The target is GL14330 from Drosophila.

Target sequence: MVYLVQSKDDFDQQVTDAGDKLIVIDFYANWCGPCKIISPKLEELAQQYADRAVVLKVNVDENEEITIRYNVTSLPTFVFIKTGTVVDFFVGCNSEKLAKTMEKYVGSECDCGQGTDDDEPDSQTPLEGANSDNNVCAINSDFIESEQPDAPDDVIDTMEQEGVMEN

Starting minibinder sequence: PPFSREEAFSIVYDILEEARDIIRNSRNDPEHERLTRYGRDIVEIGMRILEEQEPSEEVRYLYQHLRFLYRLLQR

Folding the sequences together gives this model.
């Protein structure tokens, strides 16, 4: 279940109550289209990992102190915390990266005691650094993107999260 | 409008990047007030450029992003 943070005190309480669970923070704004597009996937993941993860949404227009604390200047930004320490973060609405990062930190081996950093922020295929457009799906759905995924025609709405029409 | 849509967006994206850099770098700079005032000035220019563009989802998004950074530049 995704929890909408109401204040800094509320945020601090949720972090404390999470205990050993993974904390995922989604920094968003109501004017951020990409934030809206990834939100259903975040809800799905939050429900899937409800016993091992706490998912918080922080509206940057209403929670400036938290936003500044995590140095957020682009949206959406996802921050991953375990036991009080940020273990990963990334910017952009990438549903696949979100799912993979959550799965990585919810339970198999959450810490870096292994020293295998094949990934830190899941860095990366080089490609994603090259373009980013595929990592920021919503922004490109209307004009700034180079390849607008055509409305996968989700019967539901225009959630072009899967704009693979025929490529 | 004095700018084509492509020119306007290019300028606004440059402004967004410069404003982000100012926010991150000015916190401990002795010139903090001067830097953040400059940041606010260029963000205002970006907002005025967008106000002359035809409304669209991207125009609204960029405008709101500029407003978000403007508030951070006021801290």
């Amino acid at each position: 279940m995704v929890y909408l943070v109401q204040s800094k005190d509320d945020f601090d309480q949720q972090v404390t109550d999470a205990g050993d669970k993974l904390i995922v923070i989604d920094f968003y704004a109501n004017w951020c289209g990409p934030c809206k597009i990834i939100s259903p996937k975040l809800e799905e993941l939050a429900q899937q990992y409800a016993d091992r993860a706490v998912v918080l949404k922080v509206n940057v227009d209403e929670n400036e102190e938290i936003t500044i604390r995590y140095n957020v200047t682009s949206l959406p930004t996802f921050v991953f915390i375990k036991t009080g320490t940020v273990v990963d973060f990334f910017v952009g609405c990438n549903s696949e990266k979100l799912a993979k990062t959550m799965e990585k930190y919810v339970g198999s081996e959450c810490d870096c005691g292994q020293g295998t950093d094949d990934d830190e922020p899941d860095s990366q295929t080089p490609l994603e650094g090259a373009n980013s457009d595929n990592n920021v799906c919503a922004i490109n759905s209307d004009f700034i993107e180079s390849e607008q995924p055509d409305a996968p025609d989700d019967v539901i709405d225009t959630m072009e999260q899967e704009g693979v029409m025929e490529n | 409008p004095p700018f084509s849509r492509e020119e306007a967006f290019s300028i606004v994206y440059d402004i967004l990047e410069e404003a982000r850099d100012i926010i991150r770098n000015s916190r401990n700079d002795p010139e903090h007030e001067r830097l953040t005032r400059y940041g606010r000035d260029i963000v205002e220019i970006g907002m005025r450029i967008l106000e002359e563009q035809e409304p669209s989802e991207e125009v609204r998004y960029l405008y709101q992003h500029l407003r978000f950074l403007y508030r951070l530049l006021q801290r």

Nothing here has been assayed: all structures and effects on binding are a model's predictions.

## Candidate 1: D21Y

Is the binder mutation D21Y a neutral change as far as predicted binding goes?

Prediction: No, it's beneficial. Neither aspartate nor tyrosine at this helix 1 position keeps a steady contact with the target. The binder's pose shifts, but direct contacts don't explain the gain. This candidate becomes the template, the best design so far, on which we build.

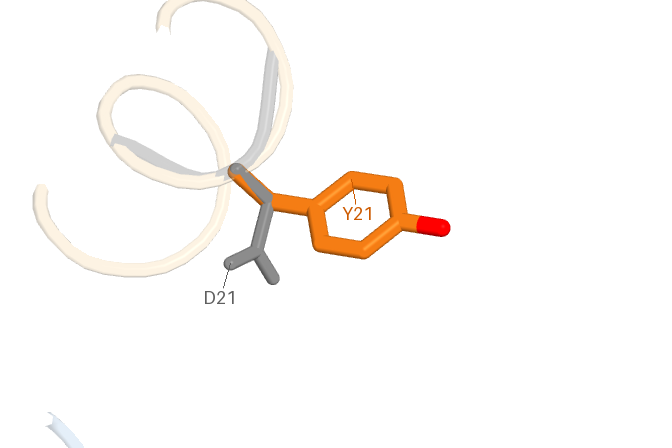
D21Y, with the old side chain gray and the new one orange; target residues, blue in close-ups, are too distant to appear here. Here and below, any dashes link polar atoms that lie close in one sampled model; some don't hold up in repeat predictions, and the text doesn't count them.

## Candidate 2: Y13V and L69E

Would we expect the Y13V, L69E variant to bind more weakly than the template, or more strongly?

Prediction: Far more weakly, most likely. In the template, binder Y13 rests against target D142 and F143, and binder L69 against target T73. The variant cannot be placed reliably. Losing a ring or putting a charge on a packing surface could each be responsible.

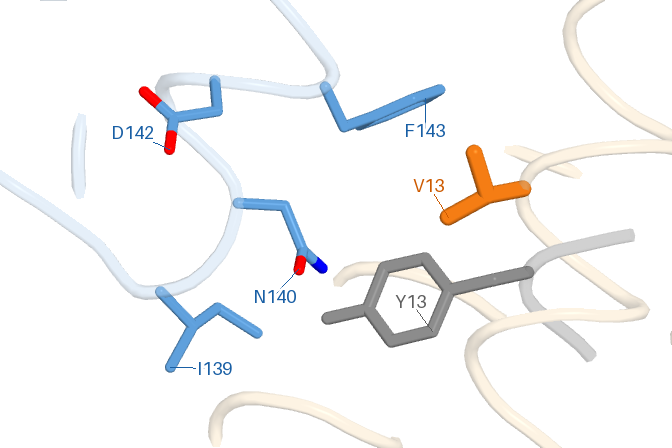
Y13V beside target I139, N140, D142 and F143.

## Candidate 3: Q64R and H65R

Quick sanity check on Q64R with H65R: gain, loss, or wash?

Prediction: Loss. Both helix 3 positions still touch target W31, and the shifted pose even adds hydrogen bonds from binder R20 to target T73 and from binder R71 to the backbone of target D61. Adjacent positive charges may suit this patch poorly, but the contacts leave the cause open.

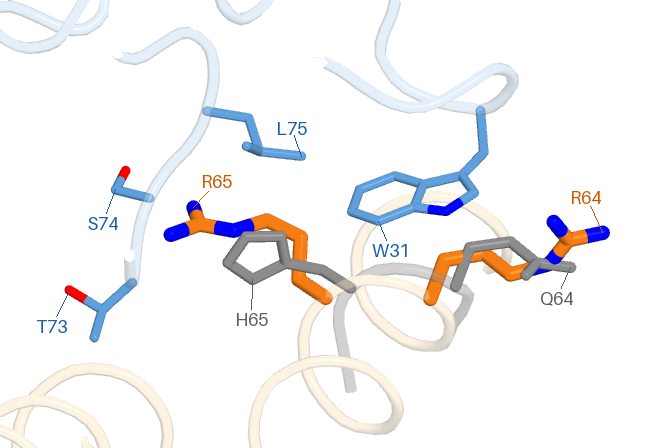
Q64R and H65R with target W31, T73, S74 and L75.

## Candidate 4: Y13F and R20Y

Is Y13F with R20Y neutral for modelled binding?

Prediction: No, it's highly detrimental, and no dependable pose emerges. Binder Y13, which lies against target D142 and F143, loses only its hydroxyl. The larger change replaces binder R20, which hydrogen-bonds to target S74 and the T73 backbone, with a rigid ring. We can't separate their effects.

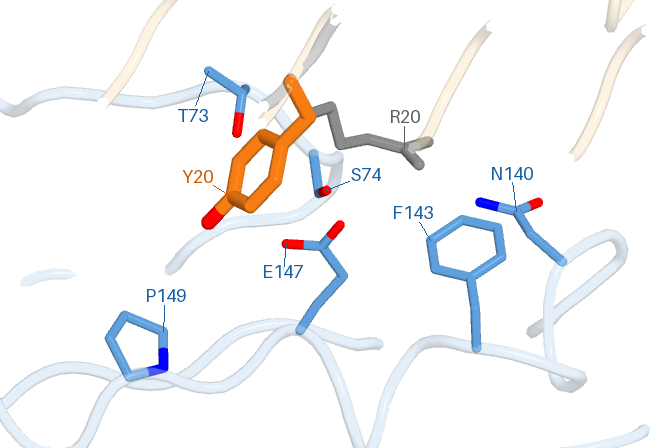
R20Y overlaid on the template's pose, near target T73, S74 and F143.

## Candidate 5: F68L

Would the F68L variant's predicted binding be weaker than the template's, or stronger?

Prediction: Much weaker, most likely. Binder F68 sits among target W31, V60, T67 and T73, whereas leucine reaches only W31 and V60. As the pose moves, binder R24 also loses its packing against target T73. Leucine is still hydrophobic, so the site appears to need the breadth of a ring.

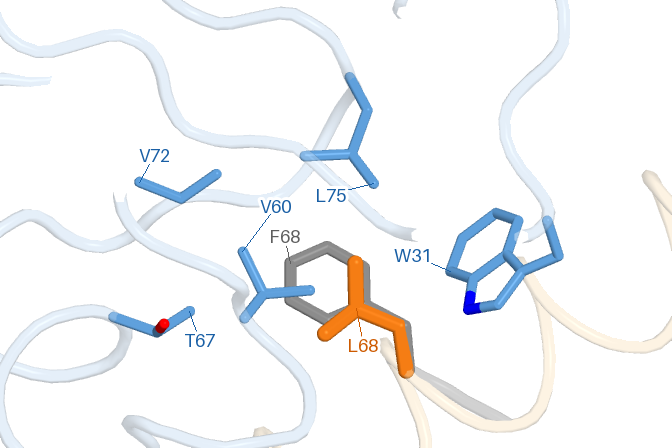
F68L among target W31, V60, T67, V72 and L75.

## Candidate 6: H65Y and R71S

A quick check on H65Y with R71S: gain, loss, or wash?

Prediction: A large loss, with no trustworthy placement. In the template, binder H65 leans on target W31, and binder R71 forms salt bridges with target D61 and E64. Serine cannot supply that charge, and tyrosine may crowd the histidine's site; either could matter.

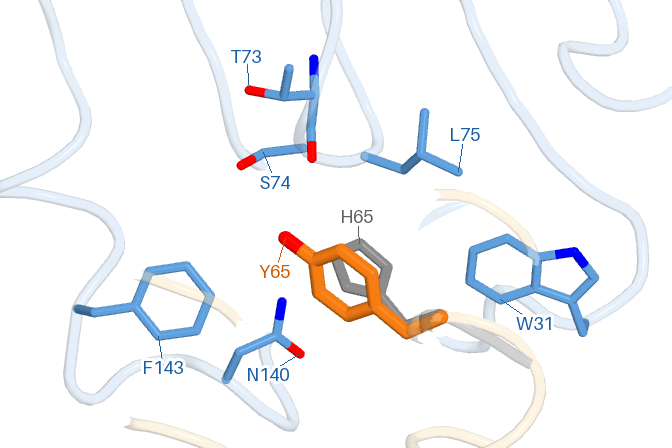
H65Y overlaid on the template's pose, near target W31, T73, S74 and L75.

## Candidate 7: Q64E

Is Q64E a neutral change for predicted binding?

Prediction: Yes, about neutral. The binder's new glutamate lies against target W31 as the glutamine does, although the pose shifts and binder R20 loses its hydrogen bond to target S74. The similar shape of the two side chains may be enough here. The template keeps Q64.

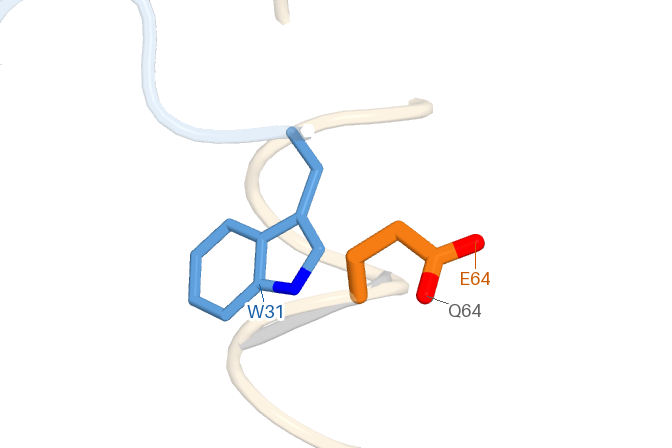
Q64E next to target W31.

## Candidate 8: E17D and L69F

Should we expect weaker or stronger binding from E17D with L69F?

Prediction: Weaker, most likely. Binder position 17 has no lasting target contact either way, and position 69 touches target T73 with either side chain. In the altered pose, binder R20 loses its hydrogen bond to target S74, and binder Y61 leaves target C32. The bulkier phenylalanine may displace the binder, though E17D could contribute.

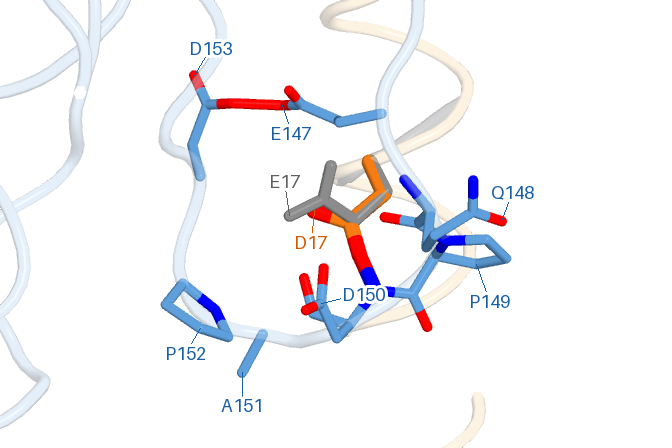
E17D with the target stretch from E147 to D153.

## Candidate 9: Y13R and L72V

Y13R together with L72V: gain, loss, or wash?

Prediction: A heavy loss, and the pose becomes uncertain. The template sets Y13 against target D142 and F143, and L72 against target I68. Arginine gives up the aromatic ring and valine shortens the hydrophobic reach, so packing may suffer at either site.

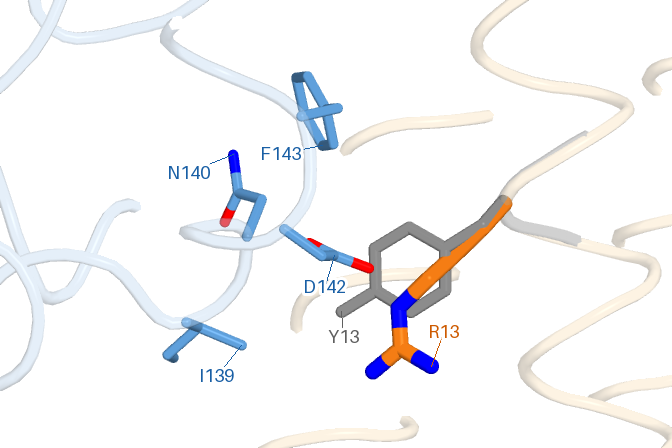
Y13R overlaid on the template's pose, beside target I139, N140, D142 and F143.

## Candidate 10: R20H

Is R20H neutral as far as computed binding goes?

Prediction: No, it's strongly detrimental. Binder R20 hydrogen-bonds to target S74 and the T73 backbone. Histidine still touches and hydrogen-bonds to T73 but misses S74. The pose also changes, removing the packing of binder R24 against target T73 and of binder Y61 against target C32. A ring may fit awkwardly beside this target loop, which would agree with the R20Y candidate.

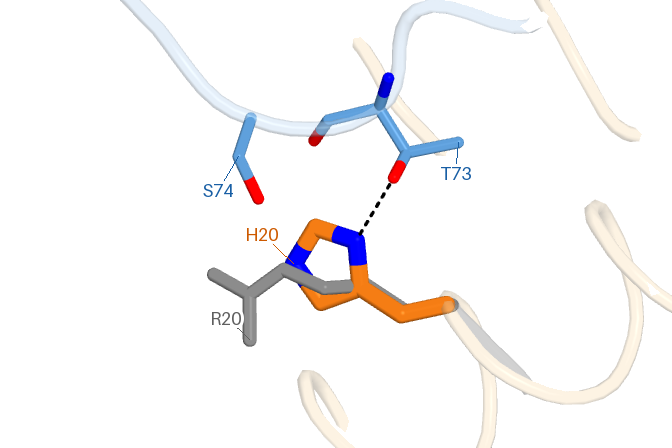
R20H beside target T73 and S74.

## Candidate 11: R20G and R71A

Would the R20G, R71A variant be modelled as a weaker binder than the template, or a stronger one?

Prediction: Far weaker, most likely, and it has no reliable pose. The mutations remove both the binder side chain that hydrogen-bonds to target T73 and S74 and the one that pairs with target D61 and E64. This candidate alone cannot tell us which removal matters.

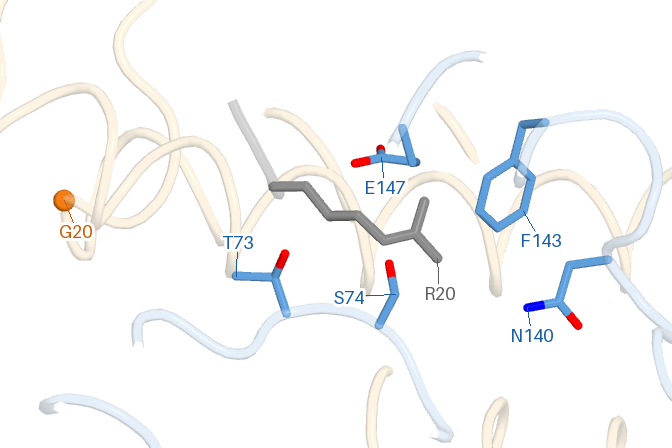
R20G overlaid on the template's pose, near target T73, S74 and F143.

## Candidate 12: D14R and L16K

Quick sanity check on D14R with L16K: gain, loss, or wash?

Prediction: Gain. Neither helix 1 position holds a steady target contact, before or after. The pose adjusts so that binder H65 meets target S74, while binder R20 trades its hydrogen bond to S74 for one to target T73. Added positive charge may suit this acidic target, though that is an inference. Both mutations join D21Y in the template.

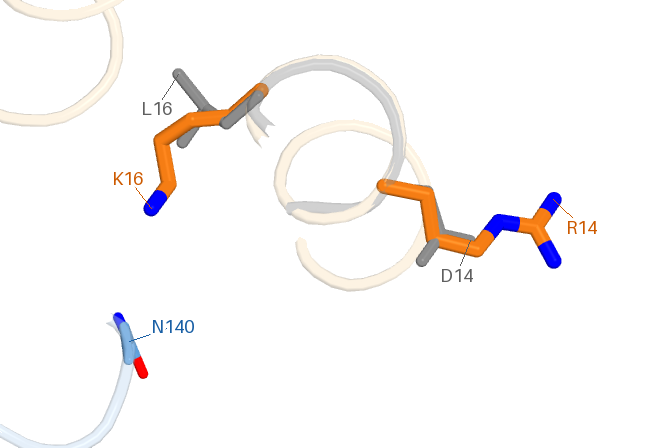
D14R and L16K with target N140.

## Candidate 13: Y61L and F68K

Is Y61L with F68K a neutral change for predicted binding?

Prediction: No, it's severely detrimental, and the binder can't be placed with confidence. In the template, Y61 covers target W31 and C32, and F68 meets target W31, V60, T67 and T73. Removing both rings around W31 and bringing a charge to a largely nonpolar site plausibly undermines the interface.

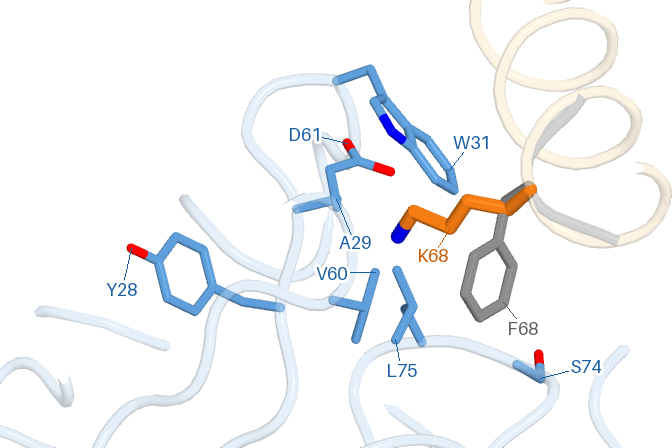
F68K overlaid on the template's pose, near target W31, V60, D61 and L75.

## Candidate 14: Q64R

Would we expect Q64R alone to bind more weakly than the template, or more strongly?

Prediction: More weakly, most likely. The pose moves, but arginine touches target W31 as glutamine does, so the contacts offer little explanation. Since glutamate is tolerated and both arginine candidates fall behind, extra length or positive charge may be unwelcome here.

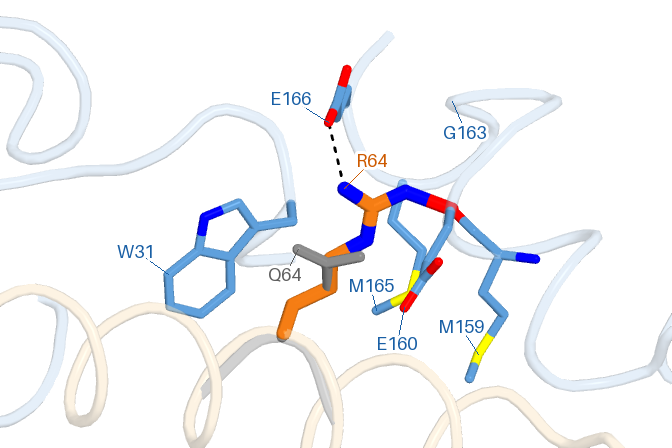
Q64R with target W31, M159 and E160.

## Candidate 15: R24I and L72F

R24I together with L72F: gain, loss, or wash?

Prediction: A large loss. Binder R24 lies along target N71 and T73, while isoleucine only grazes T73 in the shifted pose. Binder F72 keeps the contact with target I68 and adds T67. The short, branched isoleucine may serve the polar loop poorly, or the new ring may crowd its site.

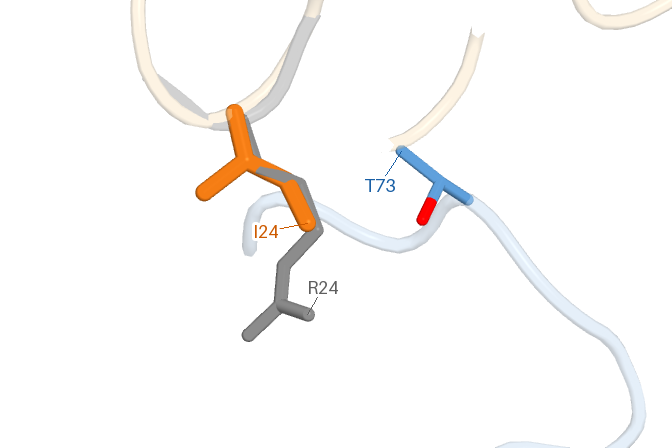
R24I beside target T73.

## Candidate 16: H65A

Is H65A neutral as far as modelled binding goes?

Prediction: No, it's very detrimental. Binder H65 touches target W31 and S74 and hydrogen-bonds to the T73 backbone; alanine retains only the W31 contact. With the change in pose, binder R20 loses its hydrogen bond to target T73, and binder R27 its bond to the backbone of target I68. Histidine seems to anchor the binder by combining a compact ring with a polar group.

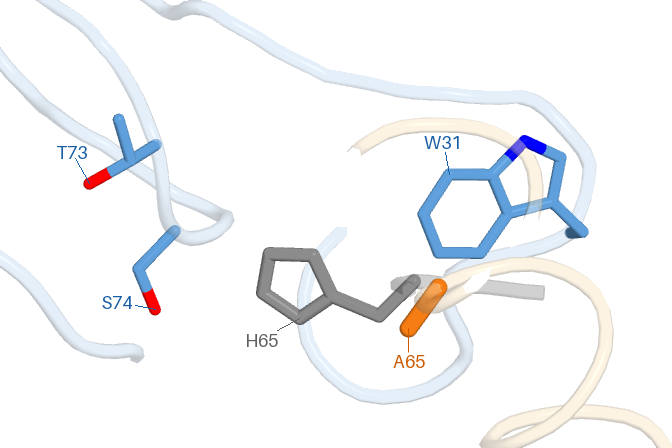
H65A with target W31, T73 and S74.

## Candidate 17: R20G and L62N

Would predicted binding be weaker or stronger with R20G and L62N?

Prediction: Stronger, most likely. Binder R20 packs against and hydrogen-bonds to target T73, which glycine scarcely reaches, but in the new pose binder R24 gains a hydrogen bond to T73. Binder position 62 has no steady target contact in either form. Glycine may leave room for the binder to settle where a ring would not, though neither mutation can take the credit alone. Both enter the template.

Recall that R20G fares far worse alongside R71A. That points toward the lost salt bridges as the earlier problem, although the template and partner mutation both differ.

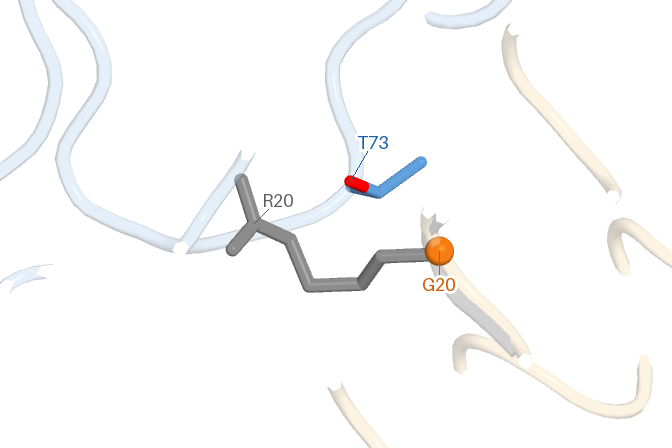
R20G next to target T73.

## Candidate 18: R67M and F68W

A quick check on R67M with F68W: gain, loss, or wash?

Prediction: A wash. Binder position 67 makes no lasting target contact either way. At position 68, tryptophan keeps target W31, V60 and T73, gives up T67, and adds V72, S74 and L75 as the pose shifts. A larger ring appears tolerated, but the pair brings no clear benefit and is not carried forward.

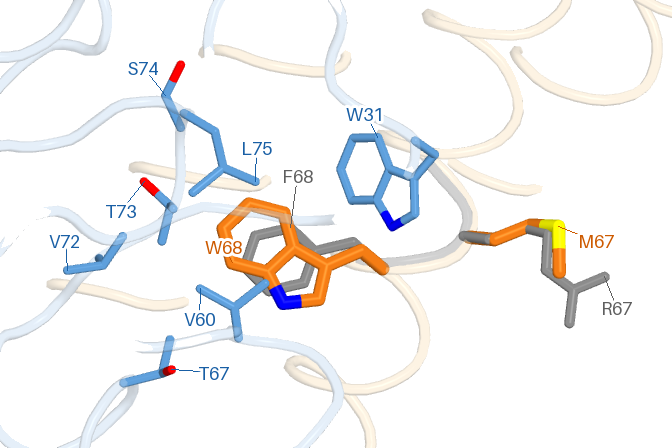
F68W and R67M with target W31, V60, T67 and V72 through L75.

## What the predictions favor

The best design overall is candidate 17, carrying D14R, L16K, R20G, D21Y and L62N. It ranks far above the start, and its interface is predicted with confidence.

Final sequence: PPFSREEAFSIVYRIKEEAGYIIRNSRNDPEHERLTRYGRDIVEIGMRILEEQEPSEEVRYNYQHLRFLYRLLQR

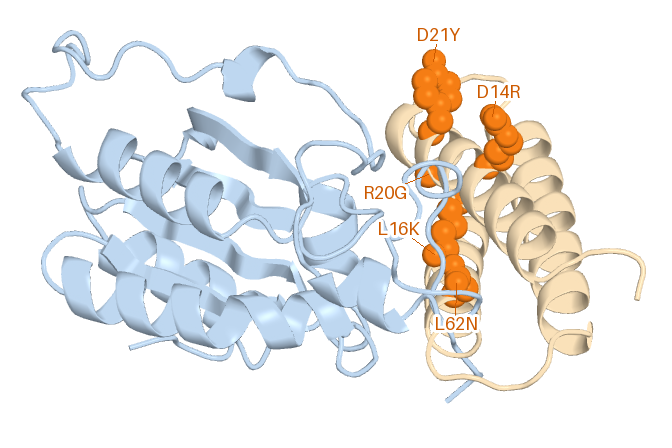
The final complex, with the target pale blue, the binder pale orange and side chains that differ from the start as orange spheres.

The predictions favor a binder whose helix 3 surrounds target W31 with Y61, Q64, H65 and F68. Single mutations make the clearest case for an aromatic ring at binder position 68 and for histidine at 65, where it hydrogen-bonds to the target T73 backbone. Leucine and alanine, respectively, are costly substitutes. Binder position 64 accepts glutamine or glutamate, but arginine is best avoided.

Paired mutations give less direct support for keeping binder Y13 and Y61, a positive R71 opposite target D61, and leucines at binder positions 69 and 72 against target T73 and I68.

On helix 1, the predictions favor a long polar side chain reaching the target's T73 loop, a role R24 fills in the final design. Rings at binder position 20 fare badly, while glycine can work there in the right company. Finally, every improving candidate changes at least one position with no steady target contact, so the predictions also favor varying such positions while the residues around target W31 stay intact.